The binder, a nanobody, covered one face of a helix and the neighbouring strand on a KTSC domain-containing protein from Agrilactobacillus composti.

Target sequence: MIQLIELKLLSQSGNIVTYEFIVESEQRGQVQYNFESGQYRVEQQTITKYPTSYLVHLIAKLAEFSNLNQFPNSYTIAWY

Starting nanobody: EVQLVESGGGLVQAGGSLRLSCAASGFTFDVIIMTWYRQAPGKEREWVAAIDEDGYAAYADSVKGRFTISRDNSKNTVYLQMNSLKPEDTAVYYCNVLANISKDIYEQYWGQGTQVTVSS

Folding the sequences together gives this model.
Amino acid sequence: MIQLIELKLLSQSGNIVTYEFIVESEQRGQVQYNFESGQYRVEQQTITKYPTSYLVHLIAKLAEFSNLNQFPNSYTIAWY
Amino acid sequence: EVQLVESGGGLVQAGGSLRLSCAASGFTFDVIIMTWYRQAPGKEREWVAAIDEDGYAAYADSVKGRFTISRDNSKNTVYLQMNSLKPEDTAVYYCNVLANISKDIYEQYWGQGTQVTVSS
Repeated sequence: MIQLIELKLLSQSGNIVTYEFIVESEQRGQVQYNFESGQYRVEQQTITKYPTSYLVHLIAKLAEFSNLNQFPNSYTIAWY
Repeated sequence: EVQLVESGGGLVQAGGSLRLSCAASGFTFDVIIMTWYRQAPGKEREWVAAIDEDGYAAYADSVKGRFTISRDNSKNTVYLQMNSLKPEDTAVYYCNVLANISKDIYEQYWGQGTQVTVSS
């Protein structure tokens, strides 16, 4: 079974990118990521439905985007 | 008040090993993800590895197979076992905690860092 997080770039201002993320096409959140400092802030509905491994995957992917200095307008994080 | 204290850094020869620790204290809310970052002089801060409260871990490609992250929830402490160290691993290593501070908001907290120096 493949798990998914869908990302959509909402804005990029200065050193901060803001992504909307959608867990399993169901639960929405936002993440602000400062690609100069590595600081980020995650906002989402209180979750009792999805394990925190989803946040690990989100953070790891944003770190990858930062290393590549490429912030796609949309992306689907997938793992099994 | 919230404190993150890194320890275990030092000077080591290439091919050697070090184990870093970060003890988190003063948190009145859930510590969700503990993360190691590193920063070499003149470079941007690099994410290294993260682990959630259930022990699910992820690693940067540059350290996979060499570094292992683990945590002890009873002590709110995260560890980074660093094996097969290379000069390129030389950096200040920072501990980071993602905490759920209110219903739907998560915030990061940072430690002050511990120096790791790998000589050839």

All structures and binding outcomes here were computed, and none was checked by experiment. Residues are numbered sequentially along each chain, without an antibody numbering scheme.

At the start, the binder's I32 and I33 in CDR1, W47 in the framework, and D52 and Y56 in CDR2 lay against the target helix between T52 and A63. Its CDR3 and framework W110 met the target strand at Q39 and Y40, with CDR3 also reaching Q45 in the loop beyond.

## Design 1: positions 32 and 104

Changing I to V at position 32 and D to L at position 104 produced far tighter predicted binding than the starting design. Binder V32 touched target T52, just as isoleucine had. In CDR3, D104 had touched only target Q45, whereas leucine lay along Q44, Q45, T46 and I47 and formed a backbone hydrogen bond with Q44. Binder K103 also reached I47. The broader packing suggests that leucine mattered more, though neither change was tested alone. Both were kept.

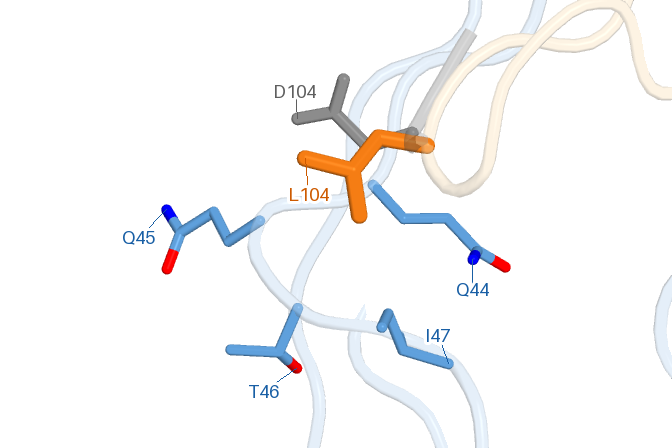
D to L at position 104, with the old side chain in gray, the new one in orange and target Q44 through I47 in blue. The close-ups each come from a single predicted structure, whose polar contacts are dashed; the description keeps to bonds found in a majority of the models.

## Design 2: position 108

Given Q to T at position 108, in CDR3, binding was expected to improve over the best design so far. Glutamine had rested on target Q39 and Y40 and hydrogen-bonded to the Y40 backbone. Threonine kept the Y40 contacts, added a main-chain pairing with that residue and hydrogen-bonded to Q39. Binder W110 gave up its own bond to Q39 but reached target G38. A shorter side chain probably let the two backbones approach, and the change was carried forward.

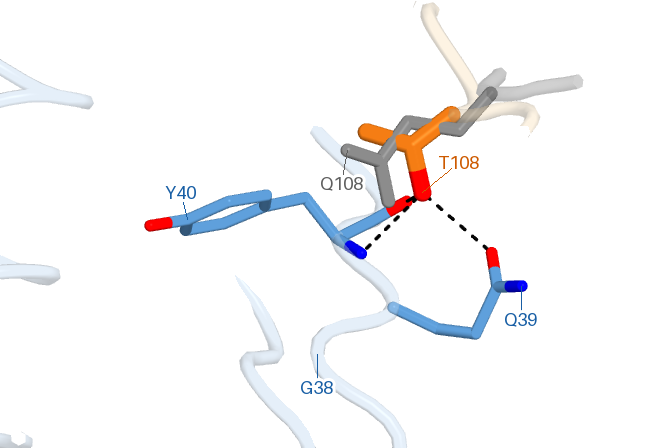
Q to T at position 108, beside target G38, Q39 and Y40.

## Design 3: positions 33 and 104

Next to the best design so far, the variant with I to W at position 33 and L to K at position 104 was predicted to bind far worse. Lysine preserved leucine's contacts. Tryptophan, however, left target L55 for T52 and S53, while binder D52 lost its hold on T52 and binder W47 slipped off target A63. Crowding at the helix seems the likelier cause, although the new charge may have contributed. Neither change was kept.

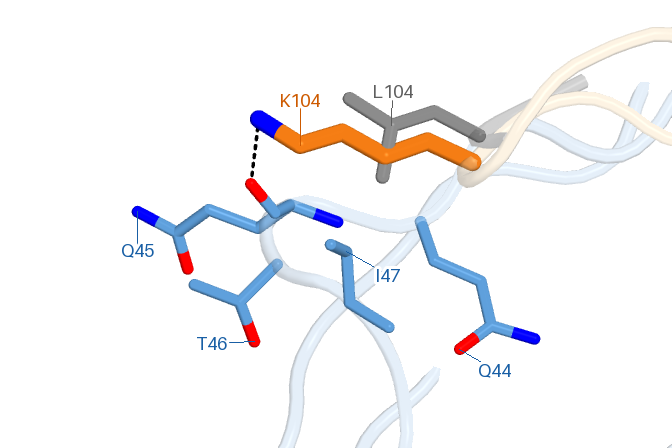
L to K at position 104, against target Q44 through I47.

## Design 4: position 98

Changing L to R at position 98, in CDR3, gave far looser predicted binding. In the best design so far, this leucine sat against target I59. With arginine, the nanobody could not be placed reliably, so there were no new contacts to read. A long, charged side chain may be hard to accommodate on this hydrophobic patch. Leucine stayed.

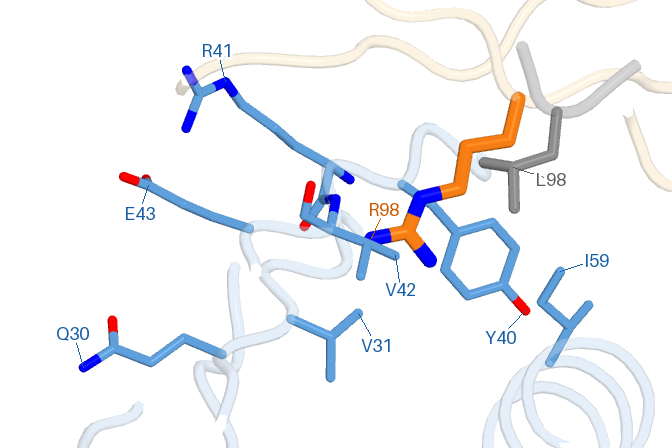
L to R at position 98, with the variant laid onto the earlier design's pose near target Y40, R41, V42 and I59.

## Design 5: position 53

With E to D at position 53, in CDR2, expected binding was essentially unaltered. Glutamate had only grazed target T52, and the shorter aspartate hydrogen-bonded to it. A bond at the rim of an interface competes with water, which may be why it bought so little. The change was not adopted.

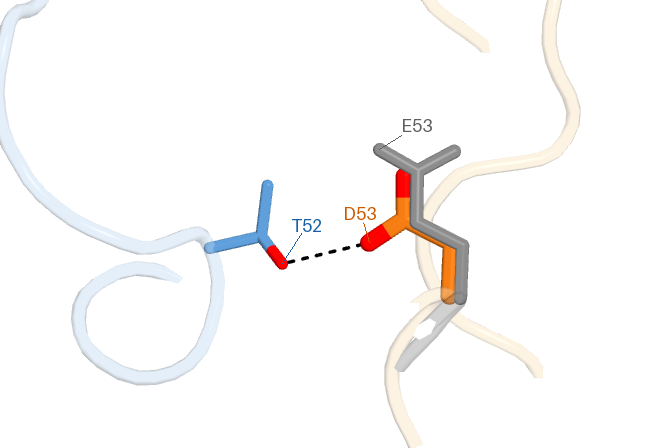
E to D at position 53, next to target T52.

## Design 6: position 108

The variant with T to P at position 108 was predicted to bind worse than the best design so far. Proline still touched target Y40, but all of threonine's hydrogen bonds to Q39 and Y40 disappeared. Proline has neither a hydroxyl nor a backbone NH, and the latter probably mattered for pairing with the target strand. Threonine remained in place.

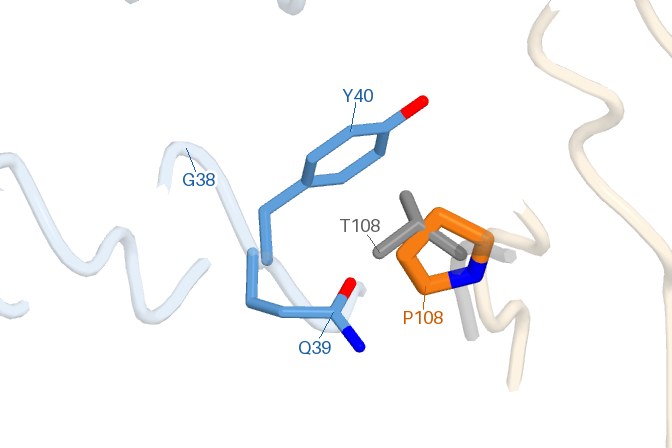
T to P at position 108, with target G38, Q39 and Y40.

## Design 7: position 108

Changing T to F at position 108 loosened modelled binding relative to the best design so far. Phenylalanine retained the main-chain pairing with target Y40 and reached across to I59, but lacked threonine's side-chain hydrogen bonds. The added packing apparently did not repay either their loss or the cost of fitting a ring there. It was set aside.

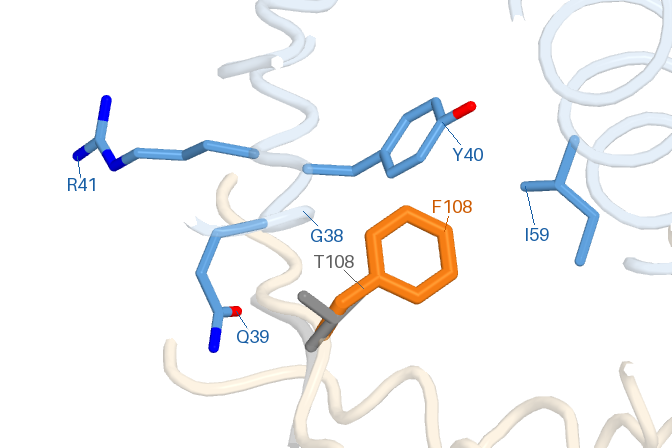
T to F at position 108, among target G38 through R41 and I59.

## Design 8: position 56

Given Y to L at position 56, in CDR2, binding was expected to be greatly diminished. Tyrosine had lain across target S53, V56 and H57 and hydrogen-bonded to the histidine. Leucine kept S53 and V56 but lost H57 altogether. Hydrophobicity alone seemed insufficient without the reach of the ring and its hydroxyl, and tyrosine was retained.

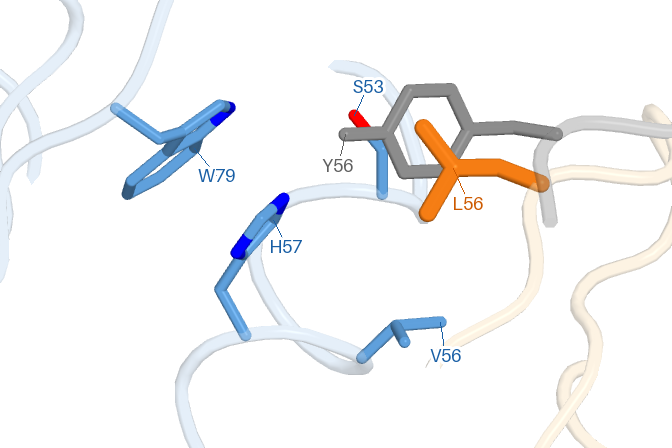
Y to L at position 56, facing target S53, V56, H57 and W79.

## Design 9: position 54

Next to the best design so far, the variant with D to G at position 54 was predicted to bind about equally well. This CDR2 aspartate had scarcely brushed target T52, and glycine made no lasting contact. The side chain appeared to contribute little, and the change was not carried forward.

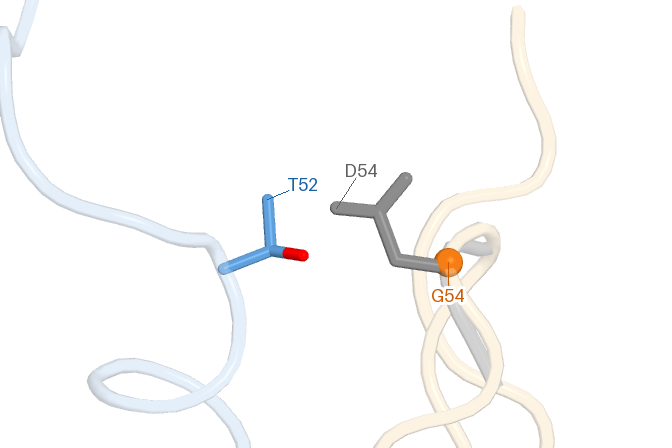
D to G at position 54, near target T52.

## Design 10: positions 33 and 56

Changing I to Y at position 33 and Y to H at position 56 produced far looser predicted binding than the best design so far. Binder Y33 held target V56 but lost L55, and H56 made none of the former tyrosine's contacts. Binder W47 also left target A60 and A63, and binder D52 lost its hydrogen bond to target T52. The grip seemed to weaken along the whole helix, though the blame could not be divided. Both changes were dropped.

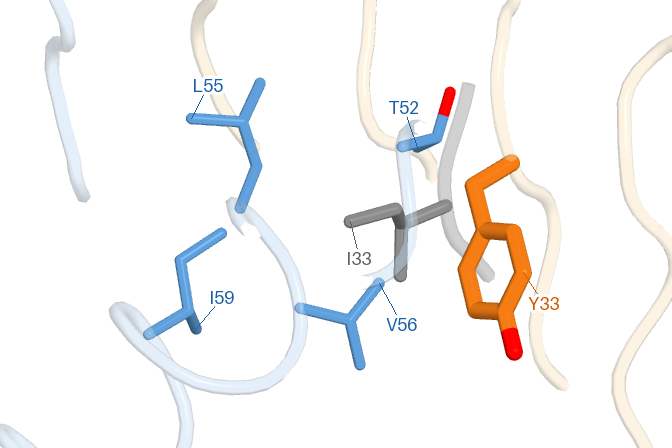
I to Y at position 33, against target T52, L55, V56 and I59.

## Design 11: positions 33 and 106

With I to L at position 33 and Y to A at position 106, expected binding was diminished. Leucine kept target L55 and V56 and added I59. In CDR3, alanine preserved the backbone hydrogen bond with target V42 but gave up tyrosine's packing against V42, Q44 and L55. That lost cover is a plausible cause, although leucine's different branching could also have mattered. Neither was adopted.

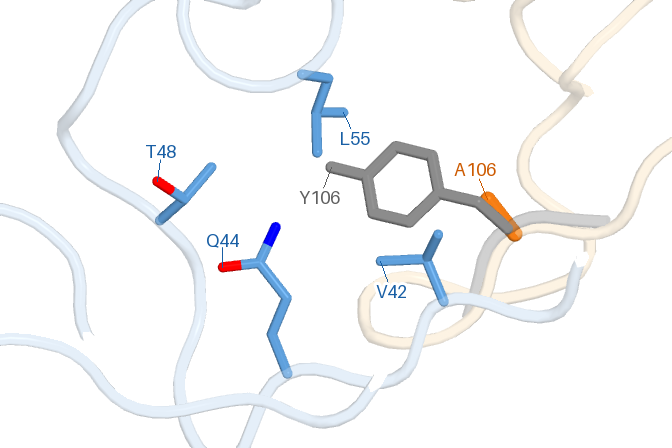
Y to A at position 106, with target V42, Q44, T48 and L55.

## Design 12: position 106

The variant with Y to L at position 106 was predicted to bind about as well as the best design so far. Leucine lost target Q44 and L55 but kept both the backbone bond and the packing at V42. Read alongside the alanine design, this suggests that covering V42 was the useful part of the side chain's job. Tyrosine stayed.

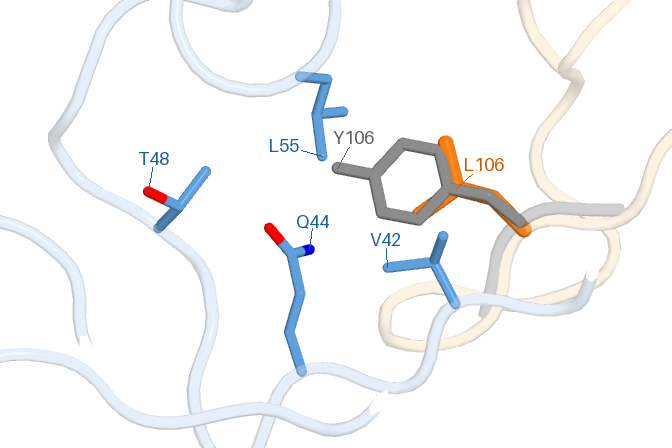
Y to L at position 106, with target V42, Q44, T48 and L55.

## Design 13: positions 33 and 108

Changing I to Y at position 33 and T to M at position 108 gave far looser computed binding than the best design so far. Tyrosine again lost target L55, and the binder's W47 and D52 again shed helix contacts. Methionine behaved like phenylalanine, pairing with target Y40 and reaching I59 without threonine's side-chain bonds. Excess bulk at either site could have been responsible, and both changes were discarded.

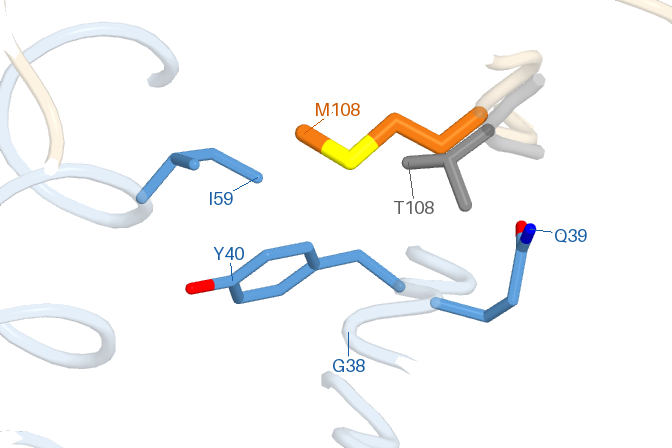
T to M at position 108, among target G38, Q39, Y40 and I59.

## Design 14: position 108

Given T to A at position 108, binding was expected to improve over the best design so far. Alanine lacked threonine's hydroxyl, yet still paired with and rested on target Y40, and its backbone hydrogen-bonded to Q39. Binder N96 now touched Y40 too, and framework residues E44 and R45 reached target N67. The hydroxyl was evidently dispensable, which points to bulk as phenylalanine's problem. A very small side chain may have let the nanobody settle closer. Alanine was kept.

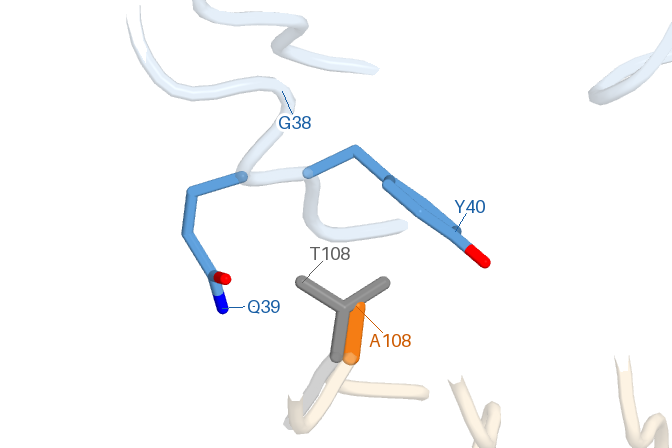
T to A at position 108, beside target G38, Q39 and Y40.

## Design 15: positions 52 and 53

Next to the best design so far, the variant with D to E at position 52 and E to D at position 53 was predicted to bind far worse. Binder E52 spread over target T52, S53 and V56 but lost aspartate's hydrogen bond to T52, and binder Y56 came off V56. Binder D53 made no stable contact. Since that change alone had been roughly neutral in an earlier background, the extra length at position 52 was the probable cause. Neither was kept.

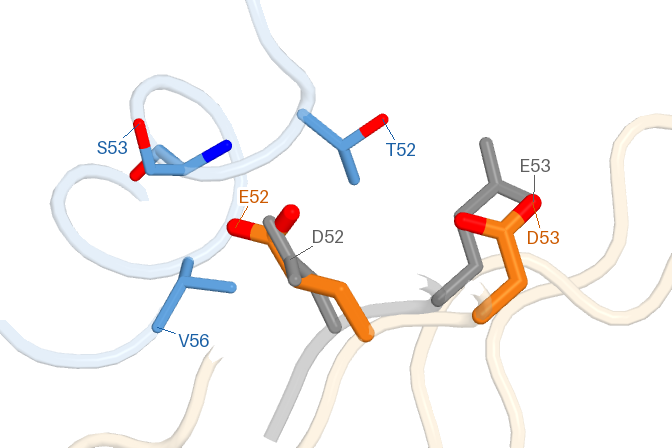
D to E at position 52 and E to D at position 53, facing target T52, S53 and V56.

## Design 16: positions 98 and 104

Changing L to V at position 98 and L to P at position 104 produced looser predicted binding than the best design so far. Valine maintained the contact with target Y40 that L98 made in that design. Proline kept the backbone bond and packing at target Q44 but lost Q45, T46 and I47. Uncovering that loop probably cost more than shortening position 98, though the two were not separated. Both leucines stayed.

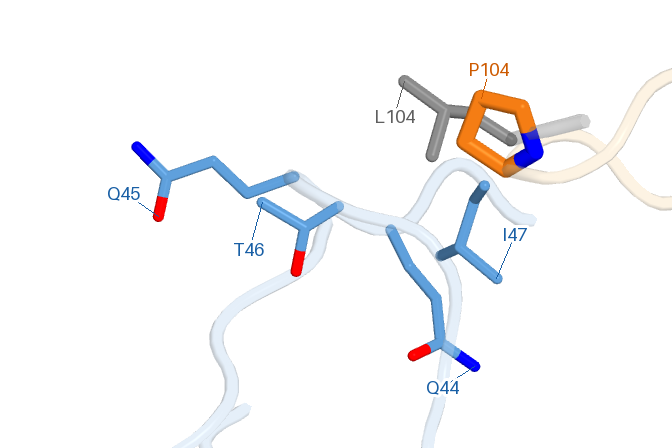
L to P at position 104, against target Q44 through I47.

## The resulting nanobody

The best overall was design 14, predicted to bind far better than the start. It carried I to V at position 32, D to L at position 104 and Q to A at position 108.

Final sequence: EVQLVESGGGLVQAGGSLRLSCAASGFTFDVVIMTWYRQAPGKEREWVAAIDEDGYAAYADSVKGRFTISRDNSKNTVYLQMNSLKPEDTAVYYCNVLANISKLIYEAYWGQGTQVTVSS

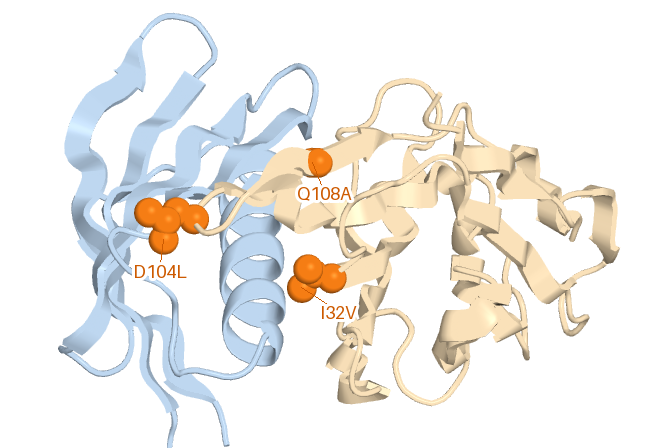
The whole final complex, with the target in pale blue, the binder in pale orange and the side chains that differ from the start as orange spheres.

## What this target wants

Along the target strand, the predictions favored a CDR3 that paired backbone to backbone, with binder positions 104, 106 and 108 opposite target Q44, V42 and Y40. They favored leucine at 104 to cover the adjoining loop, a sizeable hydrophobic side chain such as tyrosine or leucine at 106, and a small residue with a free backbone NH at 108, where alanine did best.

On the helix, they favored the binder's compact I33 against target L55 and V56, its short D52 bonded to target T52 and S53, and its Y56 reaching target H57, with framework W47 covering the helix farther along. Binder positions 53 and 54 were indifferent to the changes tried. The predictions argued against arginine at 98, leucine at 56, and proline or bulk at 108. Less certainly, because they came only in paired changes, aromatic rings at 33, glutamate at 52, proline at 104 and alanine at 106 also looked worth avoiding.